# Fitting a nanobody to a helical face that is both greasy and charged

The target is the TetR family transcriptional regulator C-terminal domain-containing protein from *Laribacter hongkongensis*. The site used here is a face built from helices, and it poses a mixed problem. Leucines, Met27 and Phe82 offer greasy surface, but Glu14, Glu26, Glu30, Asp45 and Arg51 lie among them. A binder must cover the first group without leaving the second unanswered.

Target sequence: MQALVDNIRQGVQENLAPDHSALQLEMLAEAARNPKVAELLRDADTAARQRLHDLLVSPRTSLTPEQASDLHGALDTLCTLFNGLLIRAVLHPQLDREALVRSIQRAVLGILAPLEGLFQPA

The binder is a nanobody, numbered sequentially along the chain shown. Its third loop (CDR3) carries a run of phenylalanines, from Phe100 to Phe104. The first and second loops (CDR1 and CDR2) lie over Leu23, Met27 and the nearby acids.

Starting nanobody sequence: DVQLVESGGGVVQPGGSLRLSCVASGYTFFGFPLGWYRQAPGKEREKVAHITVPDKPSYADSAKGRFTISRDESKNTVYLQMNSLRPEDTAAYYCRAFVFFFFFDYWGQGTLVTVSS

Structure prediction before any mutation:
């Protein structure tokens, strides 16, 4: 968890970069009209969520069904926050990045705090 | 864990050619756009080329007509063919994987290209 939190600034800056956000939005638009691209992006999304899971939780950790469901919802929420940055970058290229970094850091900590007992040490 | 490893850098004379490779391990690239960036001493890192899925290349103005980005899905590798090299192309070249729906992209360690007489 601490490694994820420490990298929030870099993640926000990369997702707000104009060439990064424009490129990713172009791929999403292609996916809407191209089933092969849509499948590739779904596979990439699934793989990215699995990597986030593995960063936070040891593969040897046994989860109850409720814990697994709660973790899944938290991971989807984190992905949702970062996906939204692509749109913010296009609509508001002059937004206050430092304020956003601080707010996202607080949000991530709040989302993950109830699940800290499941996380592997940084 | 994802690792990107660049290779193929070296010293060449102006007008020469090099082919850079970036091999991924720990993850398959083919749902992600890939790119090459470079950083000359004292300068900011800059885009050289991107390639998307399906294979749609784009280039910085400084690279157009001279450089070609491509990839080989079977080898999990992206390439940068650099022709007609100039002294101003001297830089460390970095591979980048644009990871959709994740907090940050992955970067390689870099491979050095020196173009000098």
């Amino acid at each position: 968890m601490q490694a994820l939190v420490d990298n929030i600034r870099q993640g926000v800056q990369e997702n707000l970069a104009p060439d990064h956000s424009a490129l990713q939005l172009e791929m999403l638009a292609e996916a809407a009209r191209n089933p092969k691209v849509a499948e590739l992006l779904r596979d990439a999304d699934t793989a990215a969520r699995q990597r986030l899971h593995d960063l936070l939780v040891s593969p040897r950790t046994s989860l109850t069904p409720e814990q697994a469901s709660d973790l899944h919802g938290a991971l989807d929420t984190l992905c949702t926050l970062f996906n939204g940055l692509l749109i913010r970058a296009v609509l508001h290229p002059q937004l206050d990045r430092e304020a956003l970094v601080r707010s996202i850091q607080r949000a991530v900590l709040g989302i993950l705090a109830p699940l800290e007992g499941l996380f592997q040490p940084a | 864990d994802v690792q990107l490893v660049e290779s193929g850098g070296g010293v060449v004379q102006p007008g020469g050619s090099l082919r850079l490779s970036c091999v991924a391990s720990g993850y398959t690239f083919f749902g992600f756009p890939l790119g090459w960036y470079r950083q000359a001493p004292g300068k900011e890192r800059e885009k050289v080329a991107h390639i998307t899925v399906p294979d749609k290349p784009s280039y910085a103005d400084s690279a157009k007509g001279r450089f070609t980005i491509s990839r080989d899905e079977s080898k999990n590798t992206v390439y940068l063919q650099m022709n007609s090299l100039r002294p101003e192309d001297t830089a460390a070249y970095y591979c980048r994987a644009f990871v959709f729906f994740f907090f940050f992209d992955y970067w390689g360690q870099g491979t050095l290209v020196t173009v000098s007489s």

Both the structures and the outcomes below were computed, not measured in a laboratory. Each step is compared with the reference, the best design up to that point.

## Proline 54 to phenylalanine, tyrosine 106 to glutamate

In the starting design, Pro54 in CDR2 lightly touched the target's Glu30 and Val37. Tyr106, at the end of CDR3, hydrogen-bonded to the target's Arg51. The first edit enlarged a greasy side chain; the second exchanged an aromatic for an acid.

The pair came out behind in the prediction, and the reference stayed. The model did not settle on a trustworthy placement, so no new contacts can be read. Glutamate could in principle pair with Arg51, but the acids nearby may have made a further negative charge unwelcome.

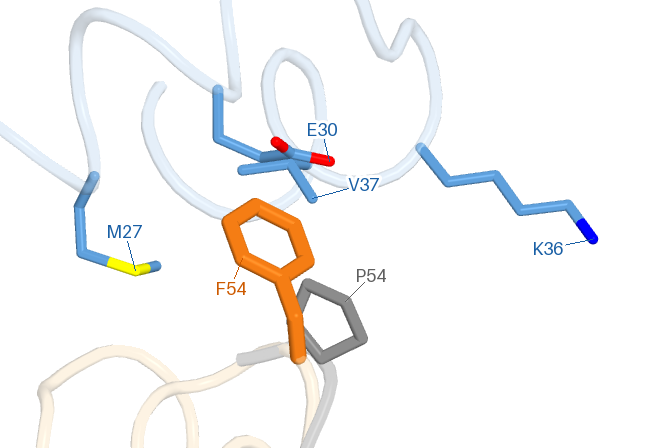
Proline 54 to phenylalanine laid onto the earlier pose, with the old side chain gray, the new one orange, and the target's Met27, Glu30, Lys36 and Val37 blue. These views use one predicted model apiece and draw its polar contacts as dashes; some don't hold up in repeat predictions, and the text doesn't count them.

## Arginine 96 to leucine, valine 99 to histidine

Both residues sit in CDR3. Arg96 lay near the target's Glu14 and His20, and Val99 near Gln24 and Ala48, each making only light contact. This step removed a positive charge and added a polar ring.

The prediction put this variant behind, so neither edit was kept. With no dependable pose, the contacts do not explain the result. Losing a positive charge close to Glu14 is one plausible cost.

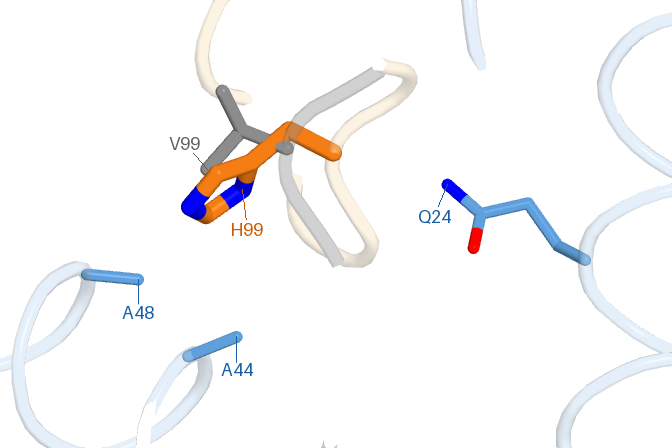
Valine 99 to histidine, beside the target's Gln24, Ala44 and Ala48.

## Valine 53 to threonine, phenylalanine 100 to glycine

Val53 in CDR2 packed against the target's Leu40. Phe100 in CDR3 covered Gln24, Met27 and Leu41. Both edits reduced greasy surface, and glycine removed the side chain altogether.

Again the variant came out behind, and the reference was unchanged. The binding pose was too uncertain to interpret, though the loss of greasy cover is a reasonable suspect. The two edits cannot be separated.

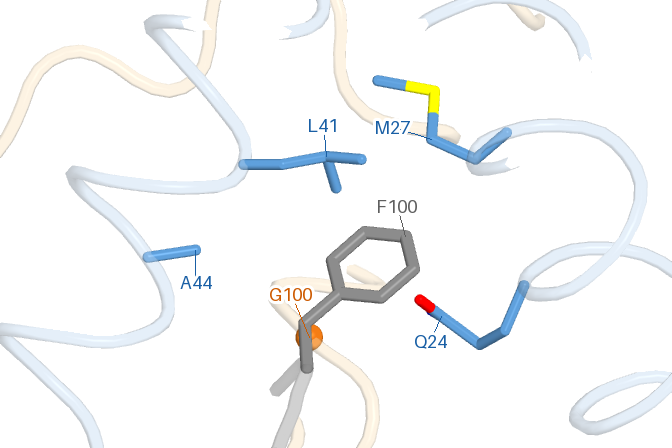
Phenylalanine 100 to glycine, near the target's Gln24, Met27, Leu41 and Ala44.

## Phenylalanine 30 to aspartate, valine 99 to glutamine

Phe30 in CDR1 made slight contact with the target's Leu40, while Val99 still rested lightly near Gln24 and Ala48. Both edits replaced greasy side chains with polar ones.

This step came out level with the reference, which was therefore retained. Asp30 formed a salt bridge with the target's Lys36. Gln99 hydrogen-bonded to Arg51, and its backbone to Gln24. Elsewhere, Tyr106 lost its hydrogen bond to Arg51 and Tyr27 its packing on Ala47, so gains and losses may roughly have cancelled.

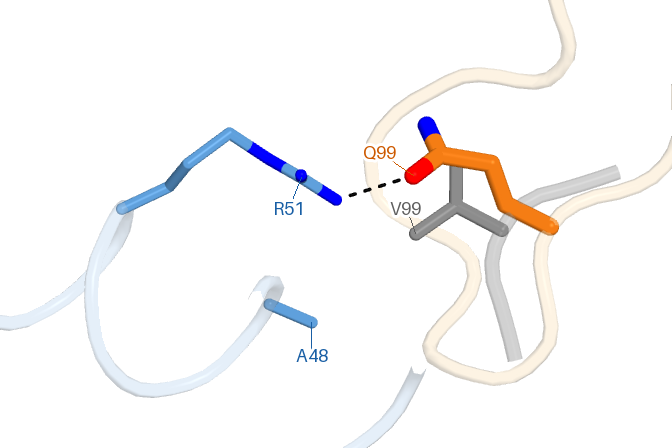
Valine 99 to glutamine, with the target's Ala48 and Arg51.

## Phenylalanine 100 to arginine, phenylalanine 104 to proline

Phe100 packed on the target's Gln24, Met27 and Leu41, and Phe104 on Asn7. One edit introduced a long, positively charged side chain; the other, a compact ring.

Together they came out ahead in the prediction, and both were carried forward. Arg100 formed a salt bridge with the target's Asp45 and a hydrogen bond to Asn83. Pro104 made only light contact with Glu14 and Arg51. The whole pose also shifted, bringing Pro33 onto Gln24 and Met27. Answering Asp45's charge probably helped, but the step does not divide the credit.

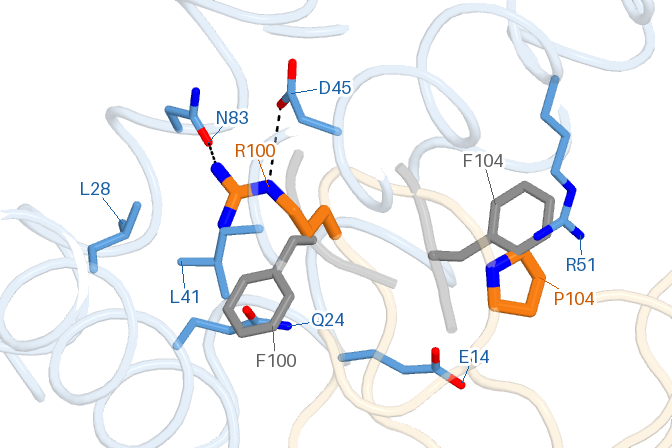
Phenylalanine 100 to arginine and phenylalanine 104 to proline, with the target's Glu14, Asp45, Arg51 and Asn83 among the residues drawn.

## Phenylalanine 32 to isoleucine, lysine 56 to arginine

Phe32 in CDR1 packed on the target's Ala44. Lys56 in CDR2 held a salt bridge with Glu26. The first edit trimmed a greasy side chain, and the second kept the positive charge in a broader head group.

The prediction placed this pair ahead, and both edits joined the reference. Arg56 paired with Glu26 and Glu30 at once, despite lying near the like-charged Arg33, while Ile32 kept light contact with Met27 and Ala44. Reaching two acids is the likeliest benefit, though the share owed to Ile32 is unknown.

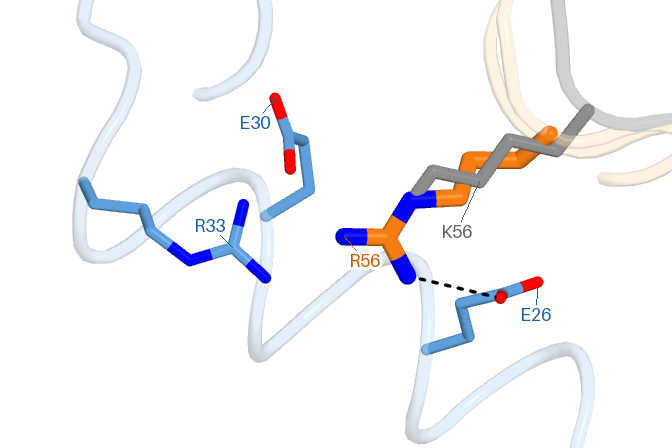
Lysine 56 to arginine, beside the target's Glu26, Glu30 and Arg33.

## Phenylalanine 102 to histidine, phenylalanine 103 to glycine

By now Phe102 was packed among the target's Gly11, Val12, Leu16, Phe82 and Leu85. Its neighbor Phe103 covered Arg51, Leu52 and Leu55. The edits put a more polar ring at one position and no side chain at the other.

The variant fell far behind in the prediction, and the reference stood. His102 packed on Arg51 instead of the greasy group, and Gly103 only grazed Asn7, Gly11 and Glu14. Lost greasy contact is the probable reason, shared between the edits in unknown proportion.

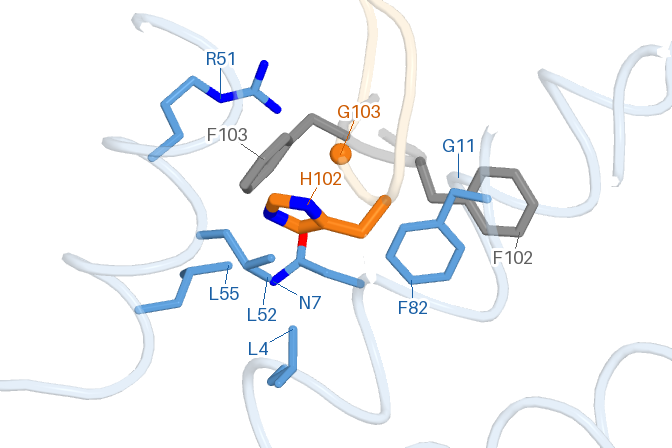
Phenylalanine 102 to histidine and phenylalanine 103 to glycine, near the target's Gly11, Arg51, Leu52, Leu55 and Phe82.

## Arginine 100 to leucine, phenylalanine 102 to leucine

Arg100 was bound to the target's Asp45 and Asn83 and also packed on Leu41. Phe102 occupied the same greasy group as before. Leucine removed the charge at one position and the aromatic ring at the other.

This combination also came out far behind, so neither leucine was adopted. Leu100 packed on Gln24 and left Asp45 without its partner. Leu102 touched Leu4 and Phe82 but lost Gly11, Val12, Leu16 and Leu85. Either loss could have been costly.

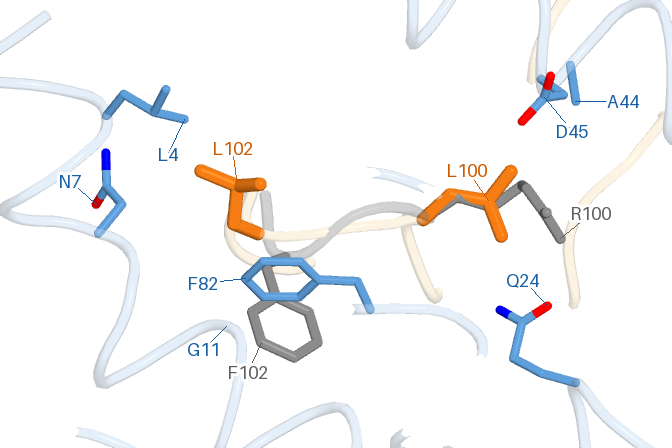
Arginine 100 to leucine and phenylalanine 102 to leucine, with the target's Leu4, Gly11, Gln24, Asp45 and Phe82 among the residues drawn.

## Phenylalanine 30 to serine

Phe30 in CDR1 packed on the target's Leu40. Serine, small and polar, was the only edit in this step.

It came out ahead in the prediction and became part of the reference. Ser30 kept no more than light contact with Leu40 and Ala44, so the contacts do not explain the gain. They do suggest that a large greasy side chain was not needed here.

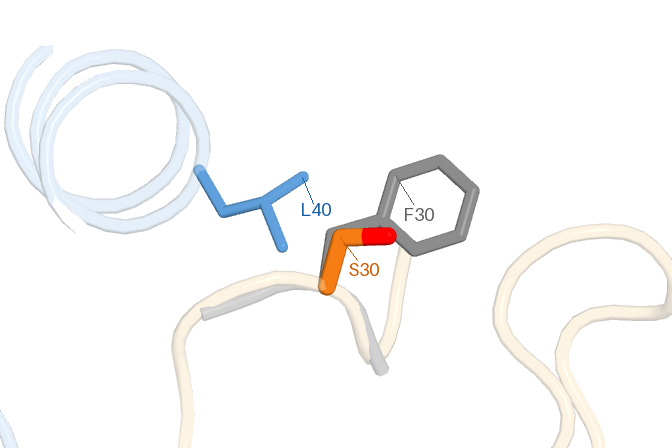
Phenylalanine 30 to serine, beside the target's Leu40.

## Valine 99 to isoleucine, arginine 100 to lysine

Val99 lightly touched the target's Asn15, Gln24 and Arg51. Arg100 packed on Ala44, paired with Asp45 and hydrogen-bonded to Asn83. Both edits were conservative: one slightly larger greasy residue, and one positive charge for another.

Even so, the variant came out far behind, and the reference remained. Lys100 kept the salt bridge with Asp45 but lost the Asn83 bond and the Ala44 packing. Thr52 in CDR2 also lost its hydrogen bond to Glu26. Charge alone may not be enough at position 100, although Ile99 could have contributed.

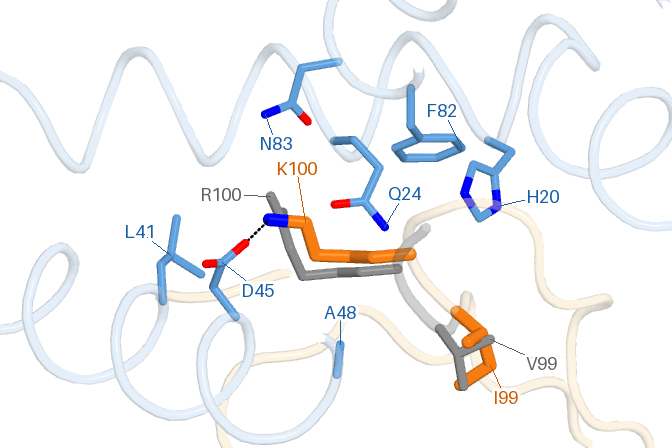
Valine 99 to isoleucine and arginine 100 to lysine, with the target's His20, Gln24, Asp45 and Asn83 among the residues drawn.

## Proline 54 to serine, phenylalanine 102 to isoleucine

Pro54 now had no steady contact with the target. Phe102 packed on Gly11, Val12, Asn15, Leu16, Phe82 and Leu85. Serine offered a hydroxyl, and isoleucine a greasy side chain without a ring.

The prediction ranked the pair behind, leaving the reference in place. Ser54 gained a hydrogen bond to Glu30. Ile102, however, packed on Leu4, Leu52 and Phe82, losing most of the earlier group. Its smaller, non-aromatic shape is the likelier problem.

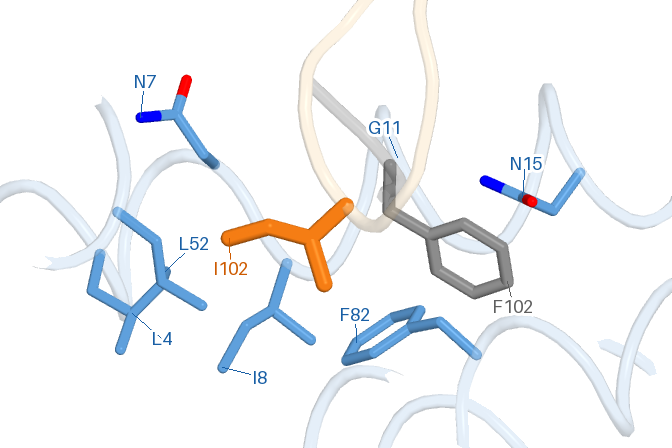
Phenylalanine 102 to isoleucine, near the target's Leu4, Gly11, Asn15, Leu52 and Phe82.

## Phenylalanine 29 to alanine, phenylalanine 102 to isoleucine

Phe29 in CDR1 had no steady contact with the target, whereas Phe102 held its greasy group. This step cut Phe29 back to alanine and again placed isoleucine at 102.

It finished far behind in the prediction, and nothing was carried forward. Ile102 reached only Leu4 and Phe82, and Thr52 lost its contacts with Glu26. Ala29 touched the target no more than Phe29 had, so any effect of that edit would have been indirect.

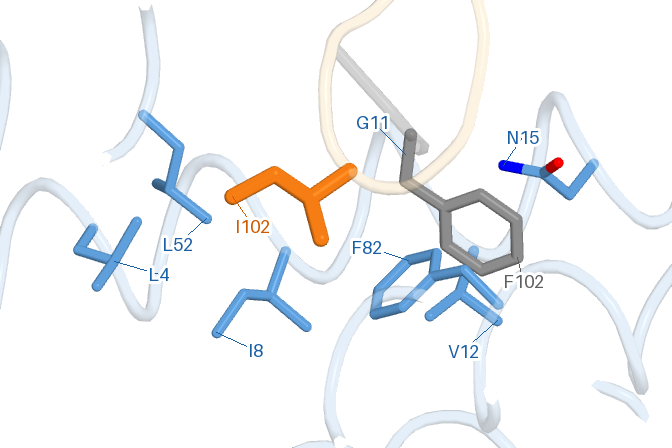
Phenylalanine 102 to isoleucine, with the target's Leu4, Val12, Asn15, Leu52 and Phe82 among the residues drawn.

## Glycine 31 to serine, proline 33 to arginine

Gly31 in CDR1 lightly touched the target's Met27, Leu40, Leu41 and Ala44. Pro33 packed on Leu23, Gln24 and Met27. The edits added a small hydroxyl and a long, charged side chain.

The result was far behind the reference, which was kept. No reliable pose emerged. Arginine's size and charge probably suited the close, greasy contact with Leu23 and Met27 poorly, but Ser31 was not tested separately.

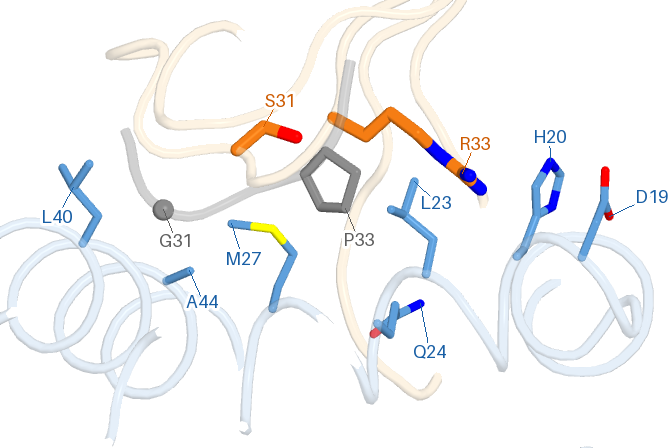
Glycine 31 to serine and proline 33 to arginine, near the target's Leu23, Gln24, Met27, Leu40 and Ala44.

## Proline 33 to arginine, proline 104 to leucine

Pro33 still covered the target's Leu23, Gln24 and Met27, and Pro104 packed on Gln10. Arginine returned at 33, this time with leucine at 104.

Once more the variant came out far behind, and both prolines stayed. The placement was again unreliable. Arginine at 33 now had two poor outcomes with different partners, which strengthens the suspicion against it without proving it.

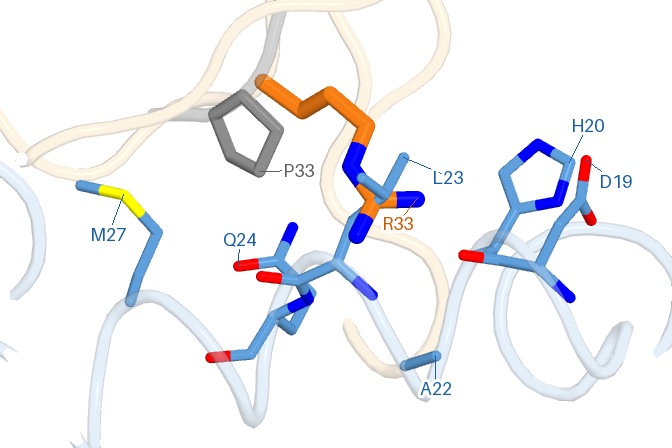
Proline 33 to arginine laid onto the earlier pose, beside the target's His20, Leu23, Gln24 and Met27.

## Arginine 100 to asparagine, aspartate 105 to threonine

Arg100 held the target's Asp45 and Asn83. Asp105, near the end of CDR3, sat close to the like-charged Glu14. The edits made both positions neutral but polar.

This step was far behind in the prediction, so the reference was unchanged. Thr105 hydrogen-bonded to Glu14, and Asn100 kept the bond to Asn83, but the salt bridge with Asp45 was gone. Relief near Glu14 evidently did not make up for the losses, which also included Thr52's contacts with Glu26.

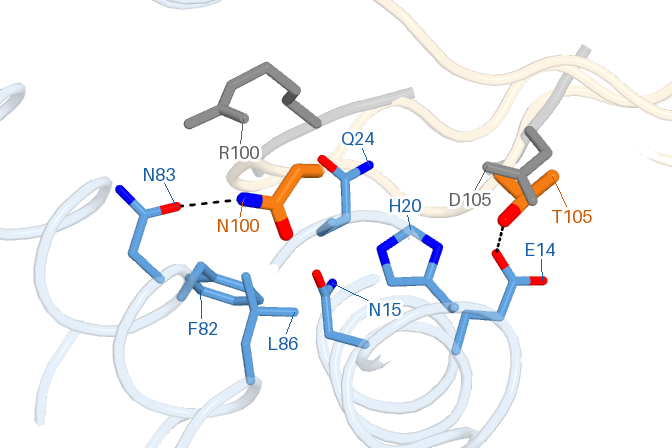
Arginine 100 to asparagine and aspartate 105 to threonine, with the target's Glu14, Asn15, Gln24 and Asn83 among the residues drawn.

## Threonine 52 to proline, arginine 100 to tyrosine

Thr52 in CDR2 packed on the target's Leu23, Glu26 and Met27 and hydrogen-bonded to Glu26. Arg100 kept its bonds to Asp45 and Asn83. Proline removed a hydroxyl, and tyrosine replaced a charge with an aromatic ring.

Far behind was the verdict here too, and neither edit was retained. Pro52 preserved the packing but not the hydrogen bond. Tyr100 packed on Asp45 without a salt bridge. Lost polar partners are the likely cause, with the two sites inseparable.

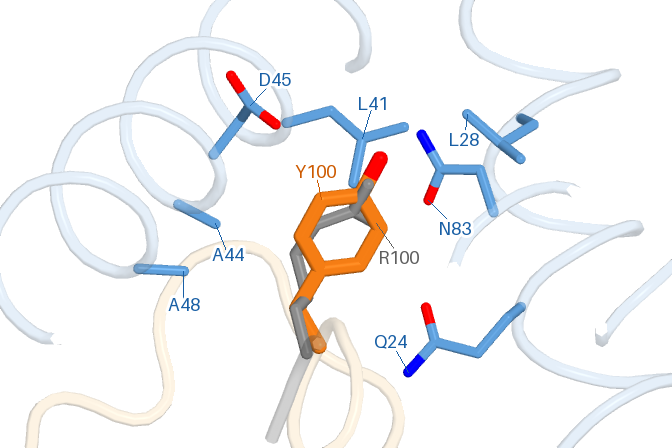
Arginine 100 to tyrosine, near the target's Gln24, Leu41, Ala44, Asp45 and Asn83.

## Phenylalanine 101 to histidine

Phe101 in CDR3 packed on the target's Asp45, Ala48, Arg49, Leu52, Cys79 and Phe82. Histidine, a smaller and more polar ring, was the sole edit.

It came out behind, and phenylalanine stayed. His101 hydrogen-bonded to Asp45, and its backbone to Asn15, but packing remained only on Cys79 and Phe82. The new polar contacts probably did not repay the lost greasy cover.

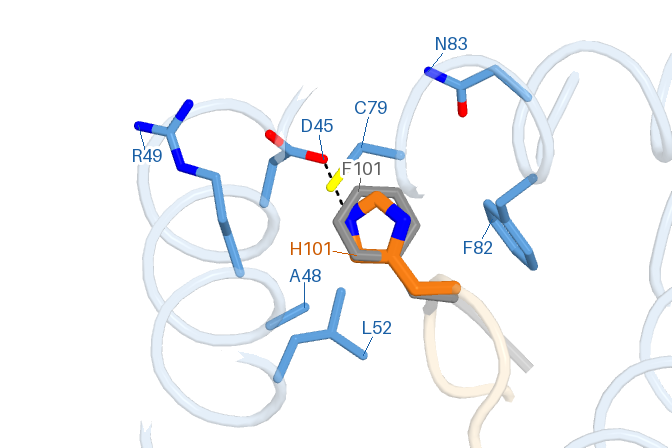
Phenylalanine 101 to histidine, beside the target's Asp45, Ala48, Leu52, Cys79 and Phe82.

## Phenylalanine 101 to glycine

The same phenylalanine, with the same broad set of target contacts, was then replaced by glycine alone.

This edit too came out behind in the prediction, and the reference held. The backbone at 101 hydrogen-bonded to Asn15, but all the side-chain packing was gone. As with histidine, the loss of a large greasy ring is the simplest explanation.

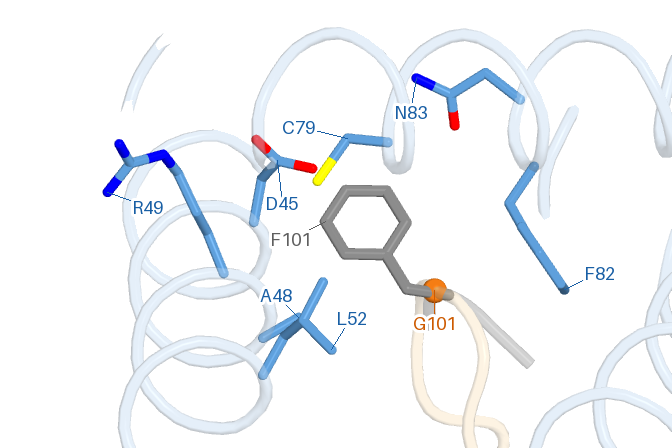
Phenylalanine 101 to glycine, near the target's Asp45, Ala48, Leu52, Cys79 and Phe82.

## The best design and what this target wants

The best design was the reference reached with serine 30. It carries Ser30, Ile32, Arg56, Arg100 and Pro104, and came out far ahead of the starting nanobody in the prediction.

Final nanobody sequence: DVQLVESGGGVVQPGGSLRLSCVASGYTFSGIPLGWYRQAPGKEREKVAHITVPDRPSYADSAKGRFTISRDESKNTVYLQMNSLRPEDTAAYYCRAFVRFFFPDYWGQGTLVTVSS

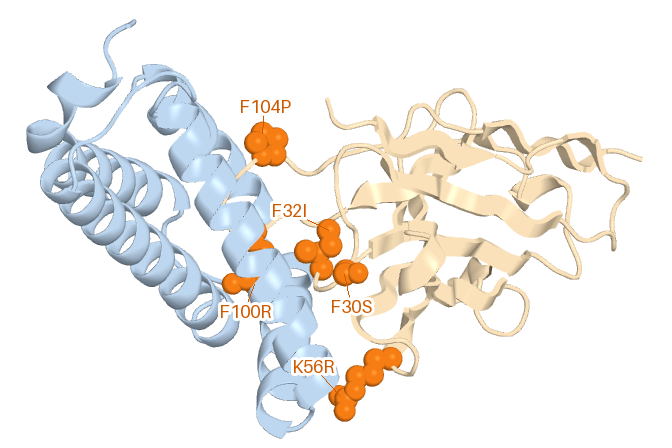
The whole final complex, with the target pale blue, the binder pale orange, and the side chains that differ from the start shown as orange spheres.

The predictions favor a binder that keeps its aromatic bulk at the center of CDR3 and places charge where the target's acids are. Phe101 is the clearest case, since histidine and glycine each came out behind when tested alone. Phe102 also appears to need its full ring: histidine, leucine and isoleucine all lost ground, though always beside another edit. Phe103 probably belongs to the same greasy contact, on thinner evidence.

Position 100 seems to want arginine, which can meet both Asp45 and Asn83. Leucine, lysine, asparagine and tyrosine all fell far behind there, again in combinations. Arginine at 56 suits Glu26 and Glu30, and Thr52 adds a useful bond to Glu26. Pro33 is best left compact and uncharged against Leu23 and Met27. At the edge, position 30 tolerates a small polar residue.

What to avoid, on these predictions, is trimming the central phenylalanines, leaving Asp45 without a positive partner, or pushing a long charged side chain into the contact at Pro33. Whether the final design truly binds remains a question for experiment.